# Single swaps in a nanobody against a Staphylococcaceae transcriptional regulator

The starting design was a nanobody (VHH) that sat across helices and adjoining loops of its target, a transcriptional regulator from Staphylococcaceae. All structures and outcomes described here came from computation rather than measurement.

Target sequence: MNTQFSVSIHILTLLATEKEPVSSQYIADSINSNATLVRKICRYLRDGHYIQSSQGISGYSLSSSANEIHLGDLYQLIFSETMHFAKIHKDTNQHCHVGKNISHALDEIYSEVDTTIINKLNTYTIQSVIDHF

Starting design: QVQLVESGGGLVQPGGSLRLSCAASGFTISYYLMTWVRQAPGKGPEWIAVIFPSGRTARTDSTKGRFTISRDNAKNTLYLQMTSLKPEDTALYYCAKGEVGENSLKYRGPGTQVTVSS

Folding the sequences together gives this model.
Amino acid sequence: MNTQFSVSIHILTLLATEKEPVSSQYIADSINSNATLVRKICRYLRDGHYIQSSQGISGYSLSSSANEIHLGDLYQLIFSETMHFAKIHKDTNQHCHVGKNISHALDEIYSEVDTTIINKLNTYTIQSVIDHF
Amino acid sequence: QVQLVESGGGLVQPGGSLRLSCAASGFTISYYLMTWVRQAPGKGPEWIAVIFPSGRTARTDSTKGRFTISRDNAKNTLYLQMTSLKPEDTALYYCAKGEVGENSLKYRGPGTQVTVSS
């Protein structure tokens, strides 16, 4: 379990509440963490078109409104690298009927659970997070 | 096995249009974030459009209003409709499964070349 998702929500919420671009140092101070994690998460958010920075402009700002950034979509952006909600063990015995087939079967079942999680998260936006303060 | 194959590129004059296709096999595209990425000679990759399983899309500001990402779930195929093409749009275009950020090229196709030139 990692905190990249919650940090991404924190960053977007911070940008949504500030009227000026926010520096990476201010972000790092707000989350009480290091600049390396901040840069990693901001790269995902920028490549996903939720935030922007431009030459000559110091700091980050939102590219989308807080009420347009759905948490389920954000989850998939941050965990786009083929993550299920839980890990599937690999390199099973291919000479065993169960071992040969289990990964595929669990991938299908876990995909349904992942969808449920994403659908529920998509009932919330960054504005929803602000509204819960 | 995951496989993505792009098509629809070619040579086109400025102001022209192209529709890129990305045929996917080995997975269901509607379950994953899907992207179009372009890479011009001597430049790094640029994530130009994404479509989420929810159907919501996002795209870079420089292509806003000109490029539209969509998918046909029945055909398991991703599309990029490009209009008002400019010489700076010349690049190798490829689709990718769930790839933004640092490790974004793990599941991608070989790409289709788009060349915008008079």

Numbering ran sequentially along each chain, following no antibody scheme. In the binder's CDR2, Phe52 lay against target Tyr50 and Asp73, while Ser54 and Arg56 made polar contacts with the same aspartate. Binder Leu33 in CDR1 and Val100 in CDR3 both met target Leu77, and framework Trp47 hydrogen-bonded through its backbone to target His49. Each design carried one swap and was compared with its parent, the best design up to that point.

## 1. Arg59Ala

Binder Arg59, in CDR2, only grazed target His49. Should Arg59Ala be adopted, the target was predicted to be held about equally tightly, and the parent was kept. Alanine grazed the same histidine, and binder Tyr32 gained contact with target Thr82. The long, charged side chain probably contributed little.

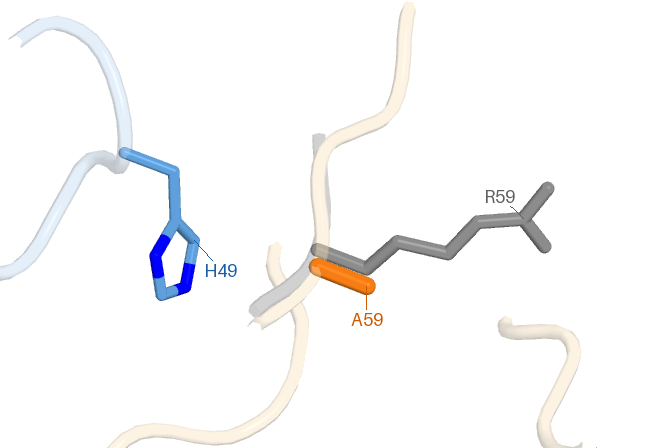
Arg59Ala beside target His49, with the old side chain in gray, the new one in orange and the target in blue. These views use one predicted model apiece and draw its polar contacts as dashes; the description keeps to bonds found in a majority of the models.

## 2. Phe52Ser

Serine replaced the CDR2 phenylalanine that rested on target Tyr50 and Asp73. The variant's modelled grip was far looser than before, and the swap was dropped. No reliable binding arrangement emerged, plausibly because a small polar side chain could not cover the surface vacated by the ring.

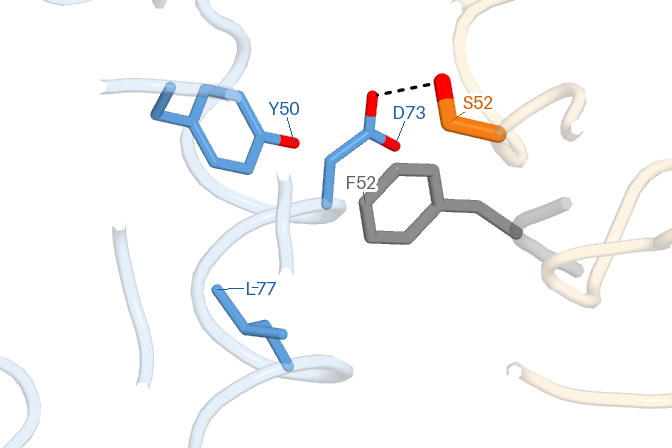
Phe52Ser with target Tyr50, Asp73 and Leu77.

## 3. Gly101Glu

Binder Gly101, in CDR3, lightly brushed the target's helical residues Arg43, Tyr44 and Asp47. Gly101Glu was predicted to make the nanobody a far looser binder than the parent, which stayed. The variant could not be placed with confidence. A side chain may have crowded the helix, and this one would also have brought negative charge near Asp47.

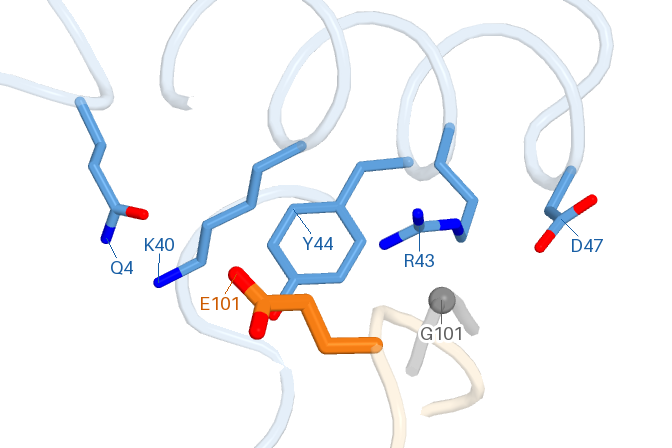
Gly101Glu laid onto the parent's pose, with target Lys40, Arg43, Tyr44 and Asp47.

## 4. Gly101Ile

The same glycine, beside target Arg43, Tyr44 and Asp47, became isoleucine. With this swap, the target was expected to be held far more weakly, so glycine remained. The modelled complex was again uncertain. Because isoleucine is uncharged, bulk or lost backbone freedom seemed a likelier shared cause than charge alone.

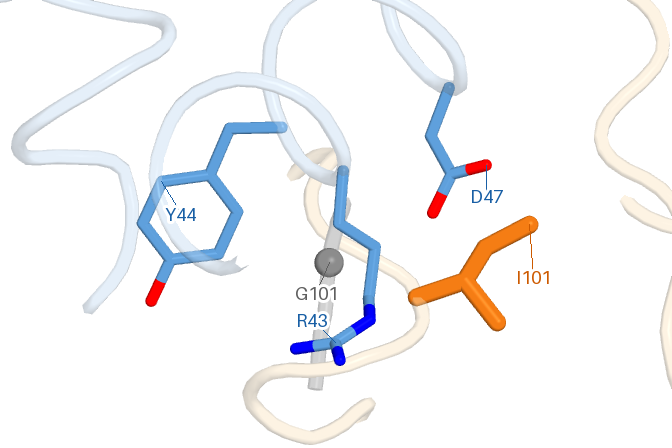
Gly101Ile laid onto the parent's pose, with target Arg43, Tyr44 and Asp47.

## 5. Phe52Leu

Leucine took the place of the binder's ring against target Tyr50 and Asp73. The computed grip was far looser than before, and the parent stood. No dependable pose was obtained. Hydrophobicity alone appeared insufficient, suggesting that the ring's size and flat face mattered.

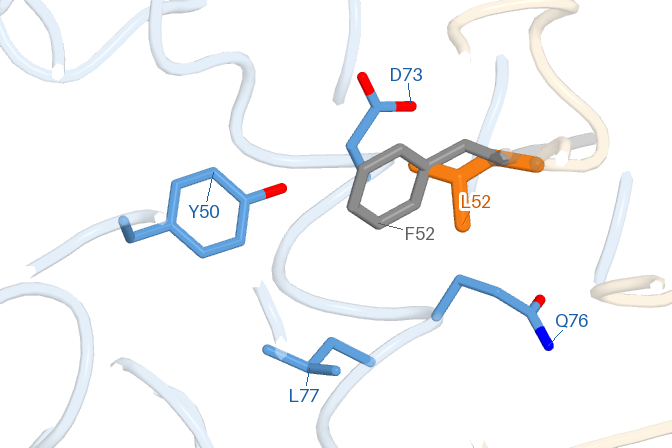
Phe52Leu with target Tyr50, Asp73, Gln76 and Leu77.

## 6. Ala58Tyr

Binder Ala58, in CDR2, sat against His49 in a target loop. Ala58Tyr made the nanobody a looser binder in the prediction and was set aside. Tyrosine contacted target His49 and Tyr50 and hydrogen-bonded to the backbone of Glu68, while binder Glu99 reached target Ser80. These added contacts did not explain the decline, although accommodating so large a ring may have carried a cost.

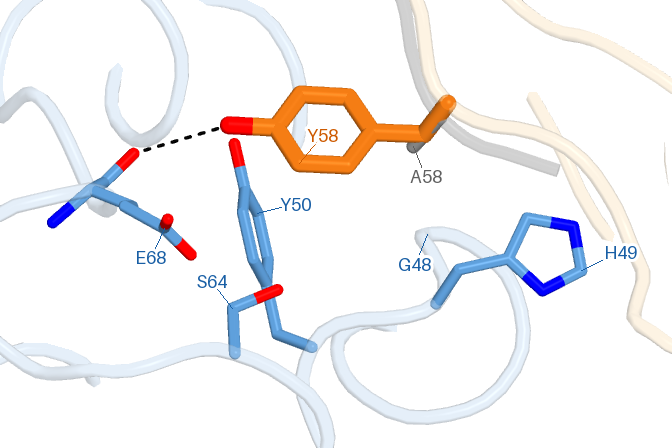
Ala58Tyr with target Gly48, His49, Tyr50, Ser64 and Glu68.

## 7. Tyr107Thr

Binder Tyr107, in CDR3, had no persistent contact with the target. With threonine there, the target was predicted to be held about as tightly, and the parent was retained. Threonine found no regular partner either, consistent with a peripheral position.

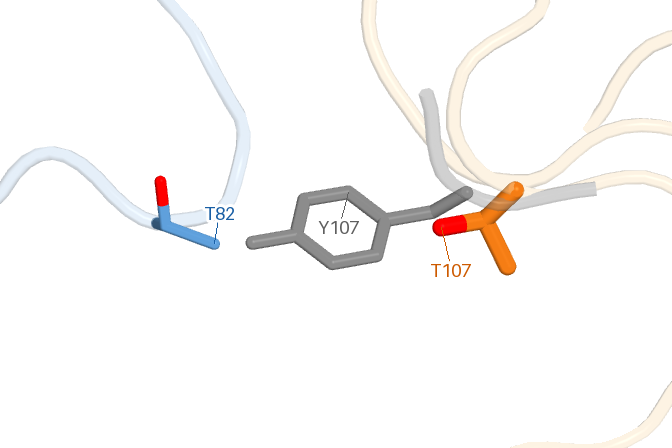
Tyr107Thr with target Thr82.

## 8. Val100Pro

Proline replaced the CDR3 valine that leaned on target Asp47 and Leu77. The variant's predicted grip was far looser than before, so valine stayed. Its position on the target was unresolved. Proline restricts the backbone and lacks an amide hydrogen, so it may have distorted the loop as well as altering the packing.

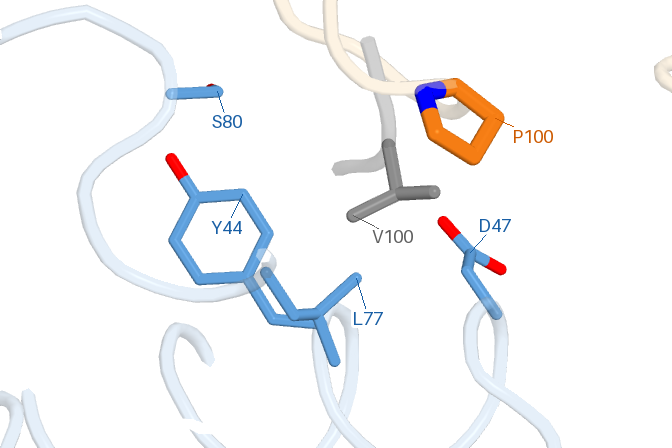
Val100Pro with target Tyr44, Asp47, Leu77 and Ser80.

## 9. Arg56Asn

Binder Arg56 lay against target His70, hydrogen-bonded to His70 and Asn122, and formed a salt bridge with Asp73. Arg56Asn left the modelled binding neither clearly tighter nor looser, and was not carried forward. Asparagine hydrogen-bonded to target His70 and the backbone of Glu68. Binder Leu33, Trp47 and Tyr107 gained packing against target Gln76, His49 and Glu81, respectively, while binder Gly98 lost its backbone hydrogen bond to target Ser80. Gains and losses may have roughly cancelled.

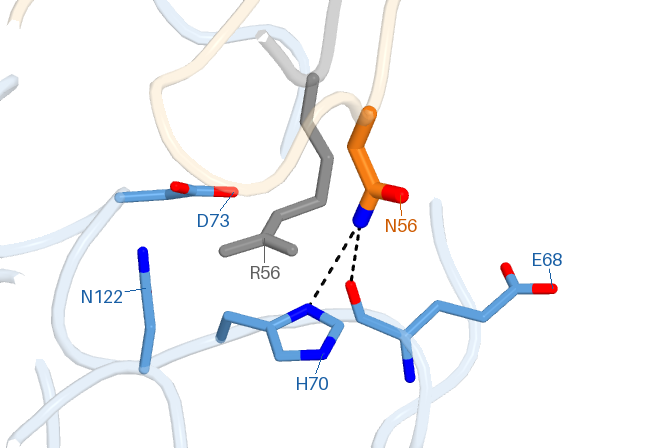
Arg56Asn with target Glu68, His70, Asp73 and Asn122.

## 10. Gly101Leu

Leucine replaced the glycine that skimmed target Arg43, Tyr44 and Asp47. Were this swap adopted, the target would be expected to be held more weakly, so the parent remained. Leucine settled against Arg43 and Asp47, but the backbone hydrogen bond from binder Gly98 to target Ser80 disappeared. The loop probably shifted to make room for the side chain.

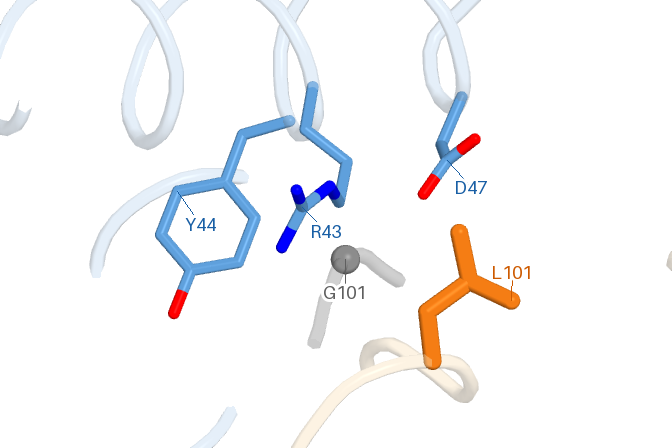
Gly101Leu with target Arg43, Tyr44 and Asp47.

## 11. Val100Leu

Binder Val100, against target Asp47 and Leu77, was lengthened to leucine. The computed grip was looser than before, and the swap was discarded. Leucine touched the same residues, so the contacts offered no explanation. Valine's compact, beta-branched shape may have suited the loop better.

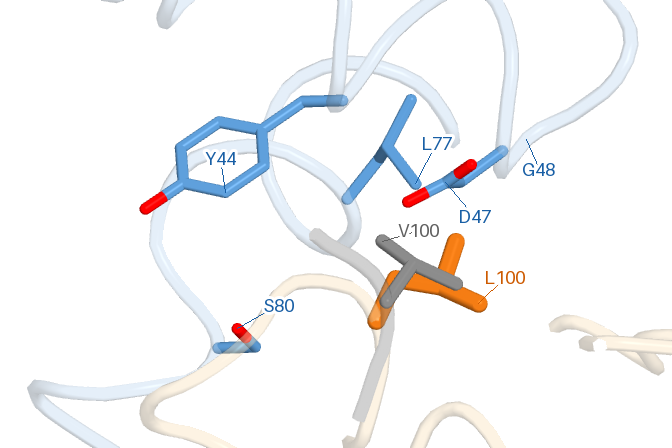
Val100Leu with target Tyr44, Asp47, Gly48, Leu77 and Ser80.

## 12. Ala58Asn

Asparagine replaced the CDR2 alanine resting on target His49. Ala58Asn was predicted to make the nanobody a tighter binder, and this design became the parent. Packing against the histidine gave way to a hydrogen bond with the backbone of target Gly48. A modest polar side chain apparently could engage the target's main chain without the bulk that tyrosine had brought.

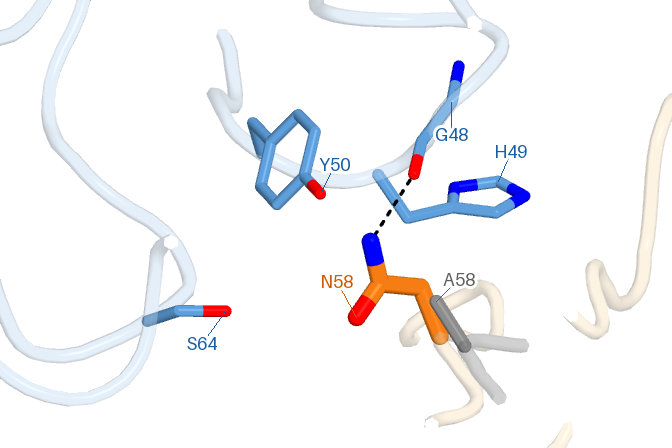
Ala58Asn with target Gly48, His49, Tyr50 and Ser64.

## 13. Asn103Leu

Binder Asn103, in CDR3, made only glancing contact with target Glu81. With leucine in its place, the target was predicted to be held about equally tightly, and the parent was unchanged. Leucine had no lasting partner, and binder Gly101 lost a backbone hydrogen bond it had made to target Asp47 in the parent. Neither side chain seemed important to the interface.

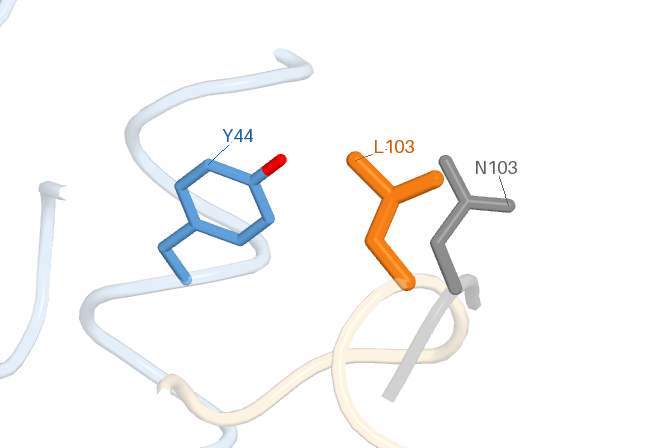
Asn103Leu with target Tyr44.

## 14. Pro53Lys

Lysine replaced the CDR2 proline that lay against target Gln76. The variant's modelled grip was tighter than before, and Pro53Lys joined Ala58Asn in the parent. Lysine made a backbone hydrogen bond to Gln76, hydrogen-bonded to target Thr115 and lay along Thr115 and Ile118. Binder Leu33 also gained contact with Gln76, while binder Gly101 lost its backbone bond to target Asp47. The benefit plausibly came from freeing a backbone amide and extending a long side chain onto additional helical surface.

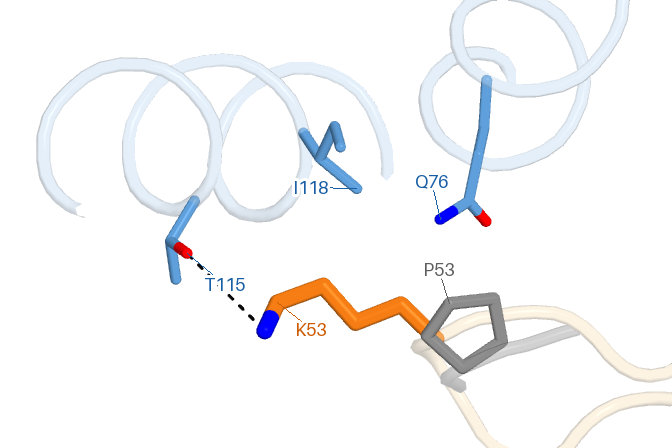
Pro53Lys with target Gln76, Thr115 and Ile118.

## 15. Gly98Phe

In this parent, CDR3 residue Gly98 scarcely met target Ser80. Gly98Phe was computed to make the nanobody a tighter binder and was carried forward. The ring lay against target Asp47 and Leu77. Binder Glu99 gained contact with target Glu81, and binder Val100 made a backbone hydrogen bond to Ser80, although framework Trp47 lost its packing against Asp47. The ring probably covered hydrophobic surface on Leu77 and helped reseat the loop.

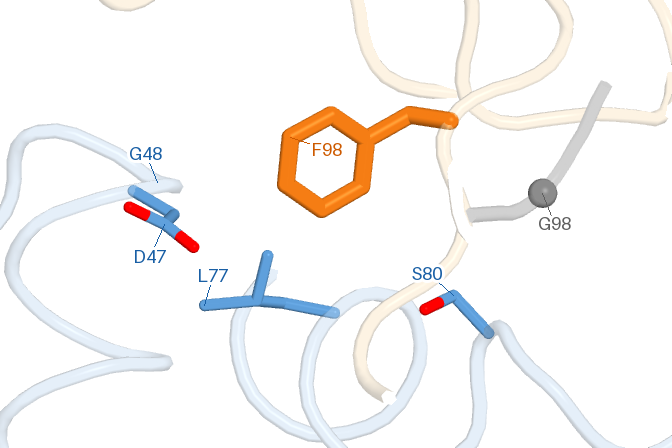
Gly98Phe with target Asp47, Gly48, Leu77 and Ser80.

## 16. Phe52Val

Binder Phe52 now contacted target Gln76 as well as Tyr50 and Asp73. With valine substituted, the target was expected to be held far more weakly, and the parent was kept. Valine retained only the Asp73 contact, presumably being too short to span the patch.

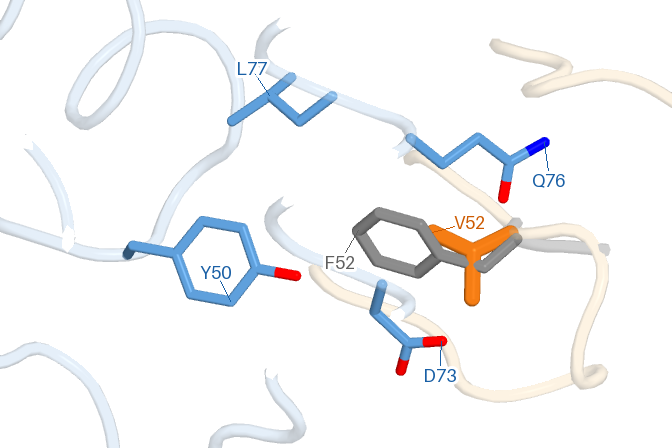
Phe52Val with target Tyr50, Asp73, Gln76 and Leu77.

## 17. Phe52Glu

Glutamate replaced the same ring amid target Tyr50, Asp73 and Gln76. The predicted grip was far looser than before, so phenylalanine stayed. No trustworthy arrangement was found. Loss of aromatic packing was the likely cause, perhaps compounded by repulsion from Asp73.

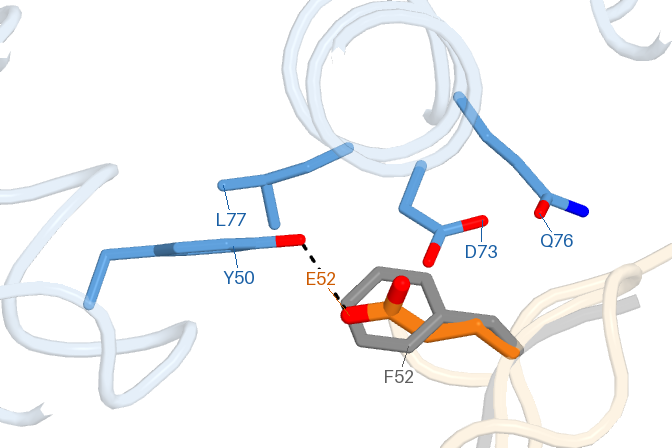
Phe52Glu with target Tyr50, Asp73, Gln76 and Leu77.

## The resulting design and the target's preferences

Design 15, carrying Ala58Asn, Pro53Lys and Gly98Phe, was the best overall. It ranked far above the start, and its interface was predicted with confidence.

Final design: QVQLVESGGGLVQPGGSLRLSCAASGFTISYYLMTWVRQAPGKGPEWIAVIFKSGRTNRTDSTKGRFTISRDNAKNTLYLQMTSLKPEDTALYYCAKFEVGENSLKYRGPGTQVTVSS

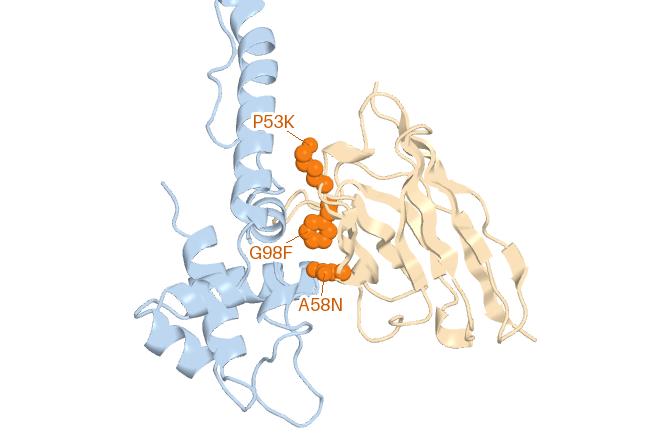
The whole final complex, with the target in pale blue, the binder in pale orange and the side chains that differ from the start as orange spheres.

The predictions favored a binder that covered the target's surface around Tyr50, Asp73, Gln76 and Leu77 with aromatic and compact hydrophobic side chains. Phenylalanine far outperformed every alternative tried at binder position 52, phenylalanine improved on glycine at 98, and valine was preferred at 100. Binder Leu33 added to this packing, and Trp47 and Ser54 supplied hydrogen bonds, though none of these three was varied.

Around that core, the predictions favored a small hydrogen-bonding side chain at binder position 58, where asparagine met the backbone of target Gly48, and a long one at 53, where lysine reached target Thr115. Either arginine or asparagine served at 56, and the swaps tried at 59, 103 and 107 made little difference. The changes to avoid, on these predictions, were removing the ring at 52, placing bulky tyrosine at 58, putting proline or leucine at 100, and replacing Gly101 with a sizeable side chain next to the target's helix.